The target is a transposase IS200-like domain-containing protein from Rhodobacterales: MTDLPAPSRFFAYFAVTLRLADASSDLLIRRIPVLRDCVALARLHTGIEIDTATVLPAEMHFLCRMMPGEEPGAALRLIRDSFTRHAADGRPAWDTESPVSRVHGPAIEARRRFILAAPVRAGLVRDAADWPYSSLHHRGANRRDLVVA

The starting design is a 63-residue minibinder: MPEEDEPTPEFREALRQLREEFRRREESGEAGPGKPLRLSPEKLAQLLGISIEELEEMEREAR

Predicted starting complex, target first:
């Protein structure tokens, strides 16, 4: 069997937002080690790769890569379900919709910047570099460990 | 409460075992970029600490 190399020009990119049902929650930050492990499970089981991510108290935004012909839905379900089961006794609920948008090559860099700026848009910091829960603090060598590992 | 900052011990151990299995398969060429583990439903349920029936319910609800 011939394995194809996985050059970046053949990946399918998707921008994703996952939101807790309780918009006033800070659970994603309080239990970020749990979230990190839920993402790791999804990466190992499905092969999703996270390109750029920002975690806010009640929502997370990321750009991910899938092999051609694959979509991120199974990975997203696994992230949400494993977090719900392991993050808190109250079984945190997620918003019923998780926006997913295909992102084509010319828009990828702009989407990276948009995702990294999410904490500024939310009014949490004045400079994205001051928000600790984003890919700004994980250089390219650590991309496999985003959300940050 | 210190335990709120960590995954449960069971989940953390399950993840440790999964990462080790992935590493072993990488060494043999059976896993790597683009080659996820693709666990059976039974093994996934075991690693999550739930029954196979719970996993099936979770999959139906998550569509």
């Amino acid at each position: 069997m011939t394995d194809l190399p996985a050059p970046s020009r053949f990946f399918a990119y998707f921008a994703v937002t996952l939101r807790l049902a309780d918009a006033s929650s800070d659970l994603l930050i309080r239990r970020i080690p749990v979230l990190r492990d839920c993402v790791a499970l999804a990466r190992l089981h499905t092969g999703i790769e996270i390109d750029t991510a920002t975690v806010l108290p009640a929502e997370m935004h990321f750009l991910c890569r899938m092999m051609p012909g694959e979509e991120p839905g199974a990975a997203l379900r696994l992230i949400r379900d494993s977090f719900t089961r392991h993050a808190a006794d109250g079984r945190p609920a997620w918003d019923t919709e998780s926006p997913v948008s295909r992102v084509h090559g010319p828009a990828i860099e702009a989407r990276r910047r948009f995702i990294l700026a999410a904490p500024v848009r939310a009014g949490l910091v004045r400079d994205a570099a001051d928000w600790p829960y984003s890919s700004l603090h994980h250089r390219g060598a650590n991309r496999r460990d985003l959300v940050v590992a | 409460m210190p335990e709120e900052d960590e995954p449960t011990p069971e989940f953390r151990e399950a993840l440790r075992q999964l990462r080790e299995e992935f590493r072993r398969r990488e060494e043999s060429g059976e896993a790597g970029p683009g080659k996820p583990l693709r666990l059976s439903p039974e093994k996934l349920a075991q690693l999550l600490g739930i029954s196979i029936e719970e996993l099936e319910e979770m999959e139906r609800e998550a569509r």

The site is mostly helical. Target Leu41, Leu44 and His45 lie at its centre, with charged residues such as Asp37, Glu70, Asp81 and Arg85 around them. The binder's first helix brings Phe11, Leu15, Leu18 and Phe22 to this surface, its loop at positions 36 to 39 pairs with the target backbone, and its second and third helices reach across to target residues 77 to 85.

All structures and binding outcomes here come from computation, not measurement. Each design makes one swap in the parent, the best binder so far.

## Design 1: Arg38Asn

Binder Arg38, in the central loop, shares a backbone-to-backbone hydrogen bond with target His45 and a salt bridge with target Glu70. What does Arg38Asn do to complex formation?

Result: Complex formation is predicted to be essentially unaffected, and the parent stays. Asn38 only grazes target Leu44 and His45, which suggests that the interface can manage without the salt bridge.

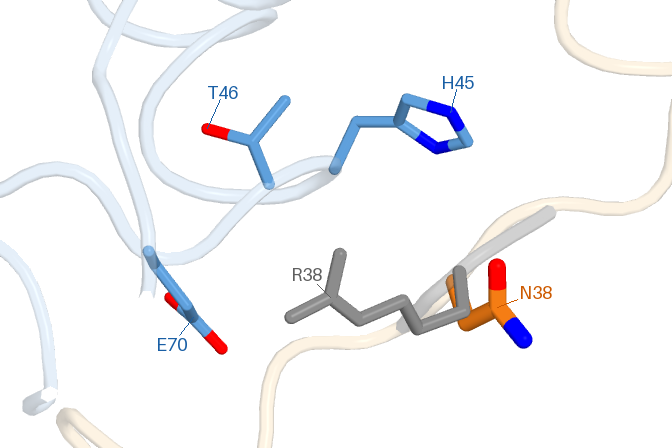
Arg38Asn is shown with the old side chain in gray, the new one in orange, and target His45, Thr46 and Glu70 in blue. The close-ups each come from a single predicted structure, whose polar contacts are dashed; the text goes by what most predictions agree on, which may be fewer bonds.

## Design 2: Glu3Gln

Binder Glu3, in the N-terminal loop, has marginal contact with target Arg31. Does Glu3Gln improve binding?

Result: No; predicted binding is neither better nor worse, so the swap is not kept. Gln3 has no lasting target contact, although target Phe11 now meets binder Pro33. The charge at position 3 probably contributes little.

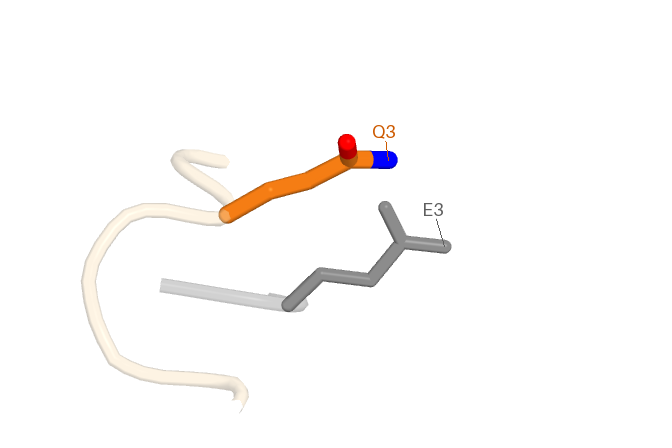
Glu3Gln is shown with no target residue near enough to draw.

## Design 3: Glu4Asp

Binder Glu4, next along the loop, brushes target Arg31. Is Glu4Asp an upgrade or a downgrade?

Result: Neither; the prediction is a sideways move, and the parent stands. Asp4 touches target Arg31 just as lightly. Shortening an acidic side chain seems to matter little at so loose a contact.

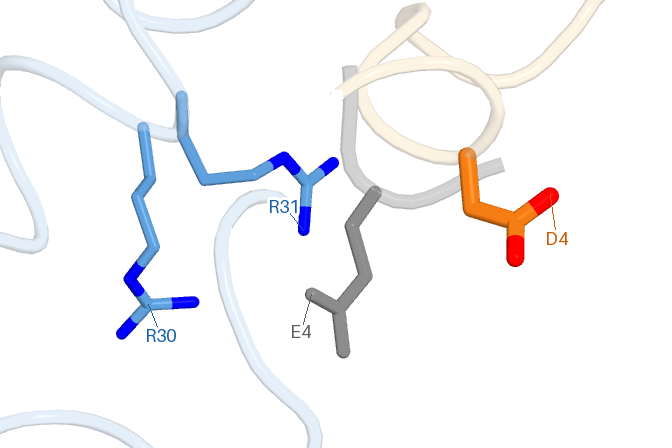
Glu4Asp appears beside target Arg30 and Arg31.

## Design 4: Pro7Phe

Binder Pro7, in the loop before the first helix, rests against target Pro33 and Val34. Which way does binding move with Pro7Phe?

Result: Predicted binding moves downward, and the swap is dropped. The binder cannot be placed reliably, so its new contacts are unknown. A large aromatic ring may not fit where the compact proline sits.

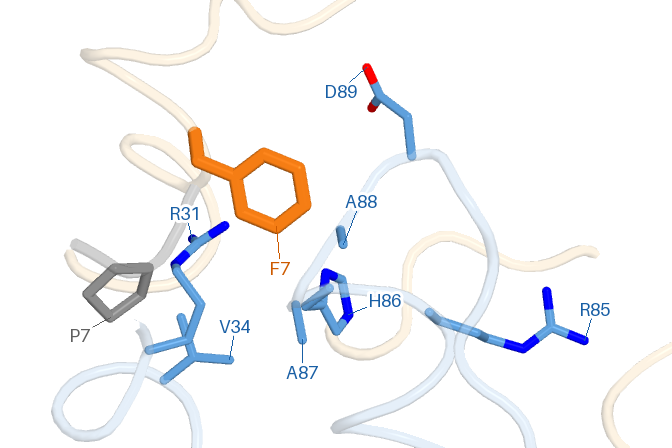
Pro7Phe is laid onto the parent's pose, near target residues including Arg31, Val34, Arg85 and His86.

## Design 5: Leu15His

Binder Leu15, in the first helix, lies against target Asp37, Ala40 and Leu41. How would you describe the impact of Leu15His on binding?

Result: Negative, according to the prediction, so Leu15 stays. No dependable pose emerges. A plausible reason is that a flat, polar ring replaces leucine poorly against the nonpolar side chains of target Ala40 and Leu41.

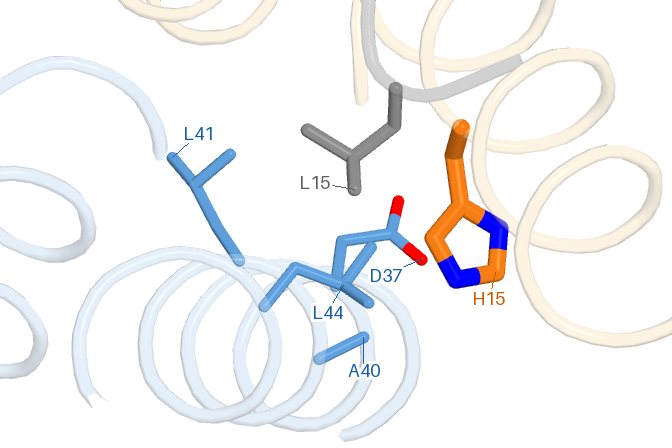
Leu15His is drawn with target Asp37, Ala40, Leu41 and Leu44.

## Design 6: Asp5Ile

Binder Asp5, in the N-terminal loop, skims target Arg30, Arg31 and Pro33. What outcome do you predict for complex formation with Asp5Ile?

Result: No real change is predicted, and the parent is retained. Ile5 settles against target Arg31, but this added packing at the edge of the site apparently buys little.

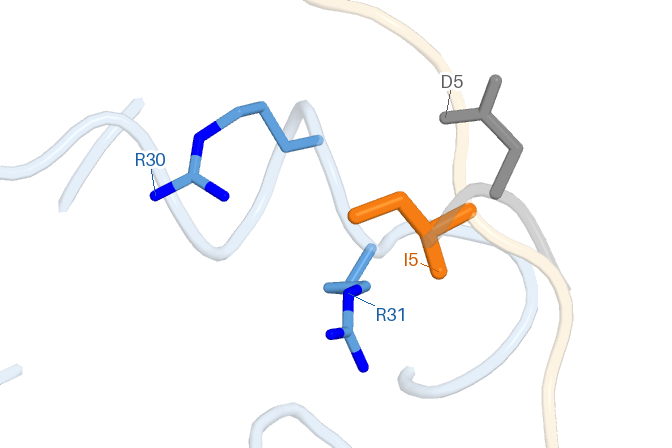
Asp5Ile is shown near target Arg30 and Arg31.

## Design 7: Glu26Pro

Binder Glu26 belongs to the first helix and has no consistent contact with the target. Is Glu26Pro an improvement?

Result: No, a predicted regression, and the swap is discarded. The complex has no trustworthy pose. Proline lacks the amide hydrogen that a helix uses for hydrogen bonding, so it may distort the helix that carries several interface residues.

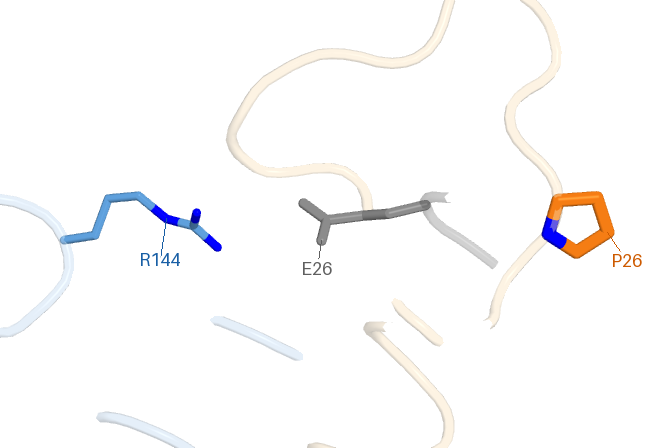
Glu26Pro is laid onto the parent's pose, with target Arg144 drawn.

## Design 8: Glu54Ala

Binder Glu54, in the third helix, just reaches target Arg85. Does Glu54Ala upgrade or downgrade binding?

Result: Neither; modelled binding is about the same, and the parent stays. Ala54 holds no regular target contact. Packing also lapses between binder Leu39 and target His45 and between binder Ala62 and target Arg77, with no evident cost.

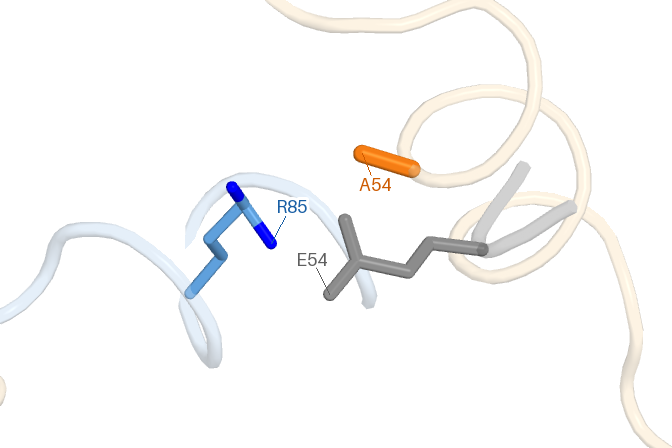
Glu54Ala appears with target Arg85.

## Design 9: Leu44Ile

The binder's own Leu44, in the second helix, packs against target Leu41 and His45. In which direction does Leu44Ile move binding?

Result: Upward, by prediction, and this design becomes the parent. Ile44 stays against target His45, while binder Leu47 takes up packing on target Leu41. Isoleucine has the same size as leucine but branches closer to the backbone, which may let the helix seat more snugly.

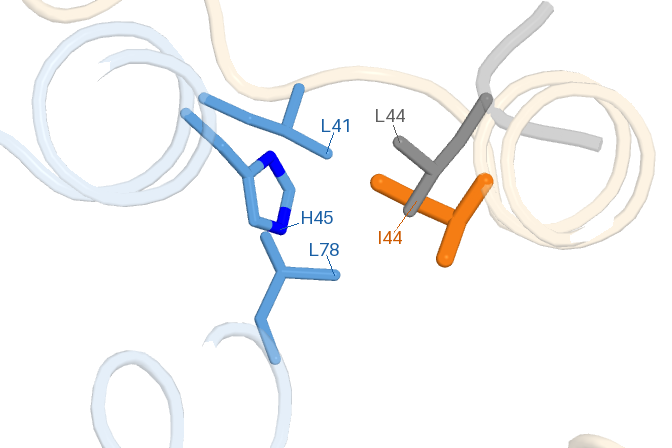
Leu44Ile is shown among target Leu41, His45 and Leu78.

## Design 10: Leu18Met

In the new parent, binder Leu18 of the first helix only lightly touches target Leu41 and Leu44. What impact does Leu18Met have?

Result: A strongly negative one is predicted, so Leu18 remains. No reliable pose is found, and the parent's light contacts do not explain so large a loss. Perhaps branched leucine supports the binder's own core better than flexible methionine does.

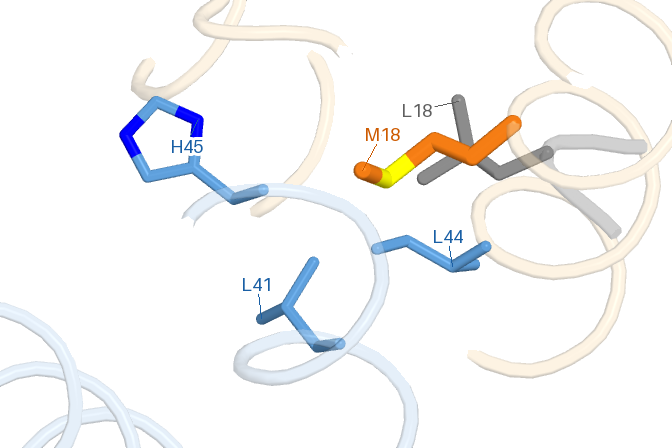
Leu18Met is drawn with target Leu41, Leu44 and His45.

## Design 11: Leu39Phe

Binder Leu39, in the central loop, leans on target His45 and makes a backbone hydrogen bond to it. How does complex formation respond to Leu39Phe?

Result: It is predicted to be strongly disfavoured, and the parent stands. The binder's placement becomes uncertain. The likely difficulty is bulk, since a rigid ring may crowd the place where the loop meets the target helix.

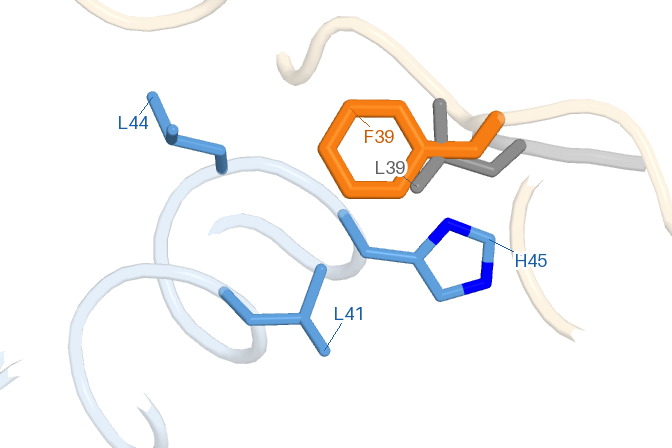
Leu39Phe appears beside target Leu41, Leu44 and His45.

## Design 12: Met58Lys

Binder Met58, in the third helix, sits against target Asp81. Does Met58Lys represent an improvement in binding?

Result: Yes, a large predicted improvement, and the parent is now Leu44Ile + Met58Lys. Lys58 forms a salt bridge with target Asp81. Target Arg85 loses a backbone hydrogen bond from binder Gly49 and packing from binder Ile50. Giving the carboxylate a positive partner in place of a nonpolar neighbour probably outweighs these losses.

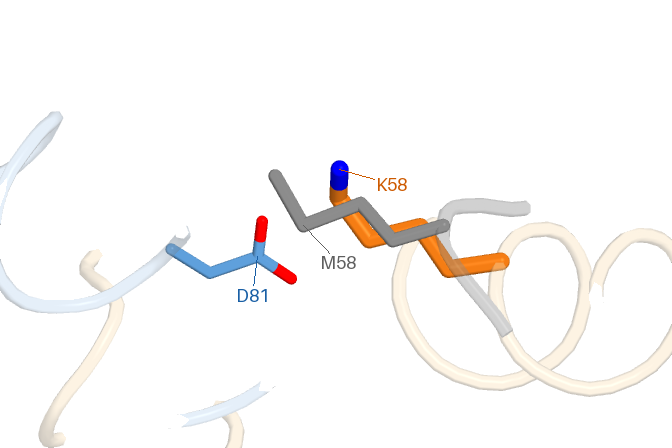
Met58Lys is shown with target Asp81.

## Design 13: Ile44Leu

Binder Ile44, in the second helix, now contacts target His45 and Leu78. Is Ile44Leu, which restores the starting residue, an upgrade or a downgrade?

Result: A predicted downgrade, so Ile44 is kept. Leucine touches the same target residues, and binder Leu48 gains contact with target Leu78, but the backbone hydrogen bond between binder Arg38 and target His45 disappears. Isoleucine is thus preferred with or without Lys58, perhaps because its shape positions nearby parts of the binder better.

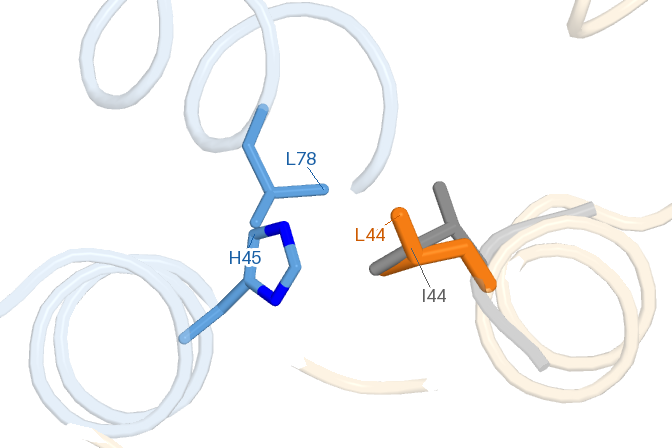
Ile44Leu is drawn with target His45 and Leu78.

## Design 14: Arg38Asn

Binder Arg38 still joins the central loop to the backbone of target His45 and forms a salt bridge with target Glu70. Which way does binding move with Arg38Asn in this parent?

Result: Nowhere; predicted binding stays flat, and Arg38 remains. Asn38 keeps the backbone hydrogen bond and gives up the salt bridge. That charge pair again looks dispensable, possibly because water competes for both partners.

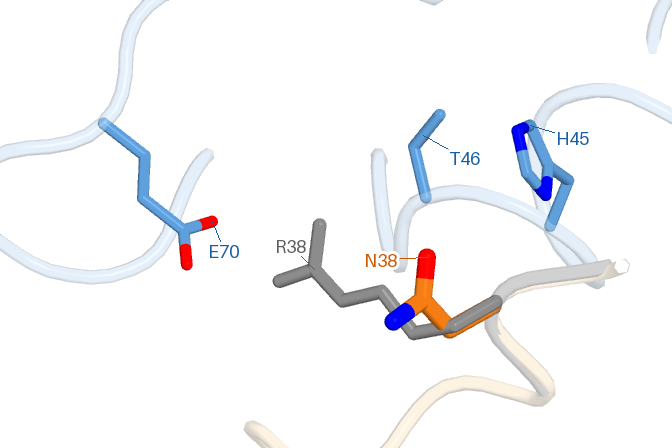
Arg38Asn appears with target His45, Thr46 and Glu70.

## Design 15: Leu47Met

Binder Leu47, in the second helix, packs against target Leu41 and makes a backbone hydrogen bond to target His86. How would you rate the impact of Leu47Met?

Result: Negligible, in the prediction, and the parent is unchanged. Met47 preserves both interactions, so this position seems to accept another nonpolar side chain of similar size. A salt bridge between binder Arg12 and target Asp37 is lost without apparent penalty.

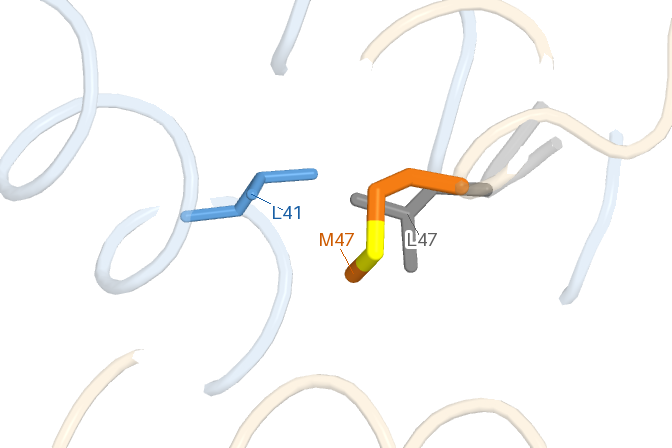
Leu47Met is shown beside target Leu41.

## Design 16: Leu39Trp

Binder Leu39 holds the central loop to target His45 through packing and a backbone hydrogen bond. What happens to complex formation with Leu39Trp?

Result: It is predicted to be heavily disfavoured, and Leu39 stays. Trp39 retains the hydrogen bond but loses the packing. Binder Pro7, Arg12 and Pro36 lose their interactions with target Pro33, Asp37 and His45, respectively. A new hydrogen bond from binder Thr8 to target His86 and packing of binder Leu18 on target Leu44 do not compensate. As with phenylalanine, the ring is probably too bulky.

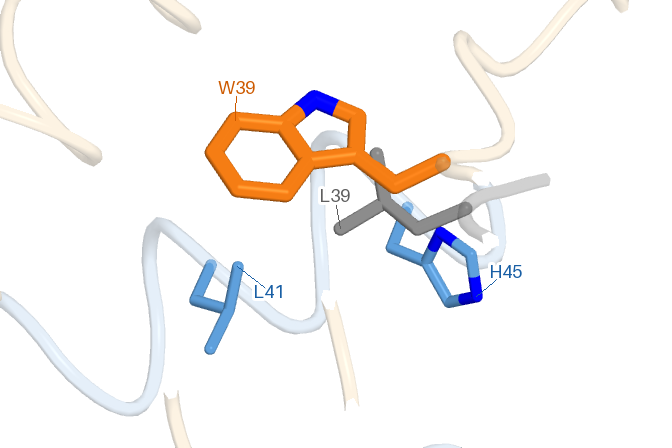
Leu39Trp is drawn with target Leu41 and His45.

## Design 17: Glu4Met

Binder Glu4, in the N-terminal loop, makes glancing contact with target Arg30 and Arg31. Does Glu4Met improve on the parent?

Result: No; computed binding is no better and no worse, so the swap is set aside. Met4 makes a backbone hydrogen bond to target Arg31, while binder Arg12 loses its salt bridge to target Asp37. With aspartate also tolerated, side-chain identity here appears unimportant.

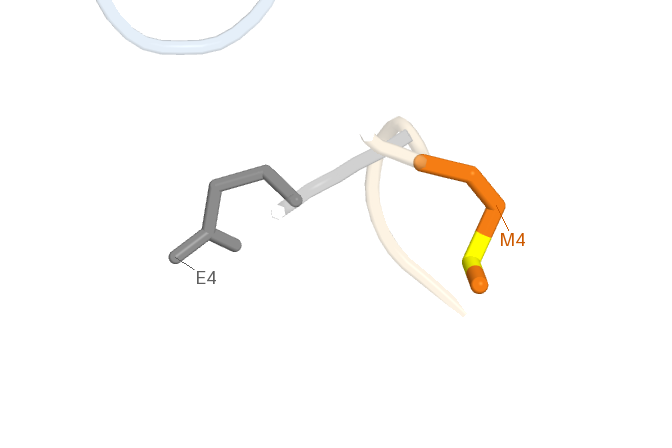
Glu4Met is shown with the parent laid onto the new pose and no target residue close enough to draw.

## Design 18: Phe11Tyr

Binder Phe11, in the first helix, nestles among target Asp37, Cys38, Leu41 and His86. For binding, is Phe11Tyr an upgrade or a downgrade?

Result: A large downgrade is predicted, and Phe11 is retained. Tyr11 keeps the other contacts but no longer packs against target Leu41, and binder Pro7 comes away from target Pro33. Tyrosine adds only a hydroxyl, so the pocket probably lacks either the room or a hydrogen-bonding partner for it.

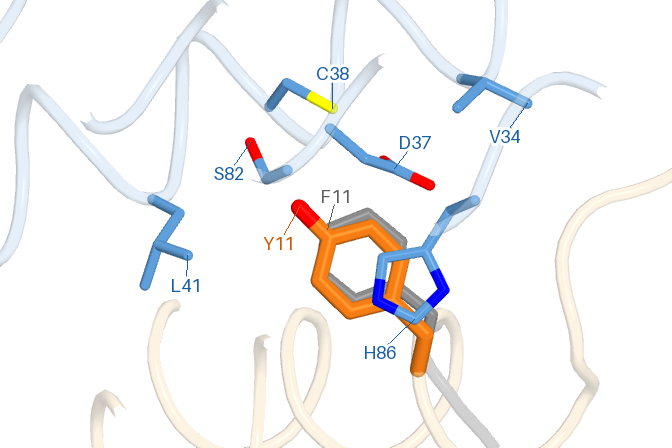
Phe11Tyr appears among target Val34, Asp37, Cys38, Leu41, Ser82 and His86.

## Design 19: Pro7Ser

Binder Pro7, just ahead of the first helix, lies against target Pro33, Val34 and Asp37 in this parent. Which direction does binding take with Pro7Ser?

Result: Predicted binding moves upward, and the swap is kept. Ser7 hydrogen-bonds to target Asp37, binder Asp5 now packs against target Pro33, and binder Arg12 gives up its salt bridge to target Asp37. Unlike phenylalanine, serine is small and offers the carboxylate a hydroxyl, which may explain their opposite outcomes.

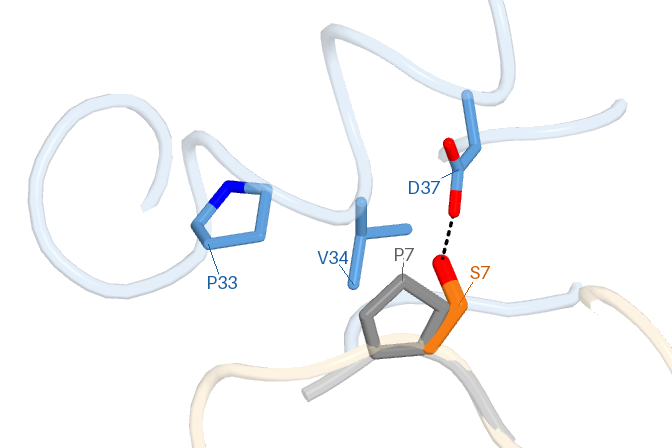
Pro7Ser is shown with target Pro33, Val34 and Asp37.

## What the target wants

The best design is Pro7Ser + Leu44Ile + Met58Lys, predicted to bind far better than the start and with a confidently modelled interface: MPEEDESTPEFREALRQLREEFRRREESGEAGPGKPLRLSPEKIAQLLGISIEELEEKEREAR

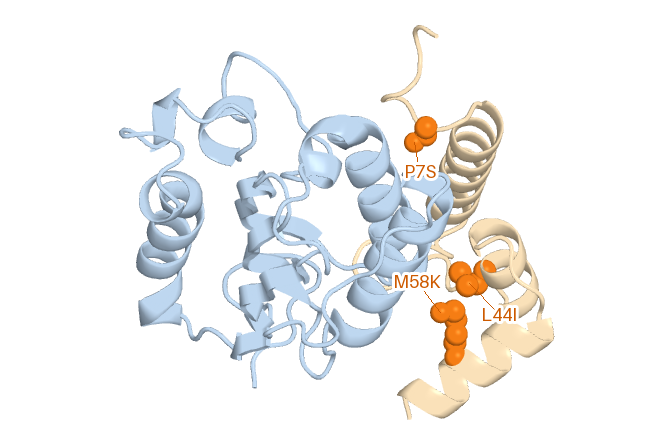
The whole final complex is shown with the target in pale blue, the binder in pale orange, and the side chains from Pro7Ser + Leu44Ile + Met58Lys as orange spheres.

The predictions favour a closely fitted nonpolar centre around target Leu41, Leu44 and His45. On the binder, that means phenylalanine at 11, leucine at 15, 18 and 39, and isoleucine in preference to leucine at 44, while 47 accepts leucine or methionine. Binder residues 37 to 39 add backbone hydrogen bonds to target Leu44 and His45, and the side chain at 38 can be arginine or asparagine.

Around this centre, the predictions favour specific partners for two target aspartates: a small hydrogen-bond donor, serine, at binder position 7 for Asp37, and a positive lysine at binder position 58 for Asp81. Not every charge pair counts, since the salt bridges from binder Arg12 and Arg38 appear expendable. The swaps tried at binder positions 3, 4, 5 and 54 make little predicted difference.

The binder changes that the predictions disfavour are aromatic bulk at 7 or 39, tyrosine at 11, histidine at 15, methionine at 18, and proline at 26, where a swap can do harm even though the original residue has no steady hold on the target.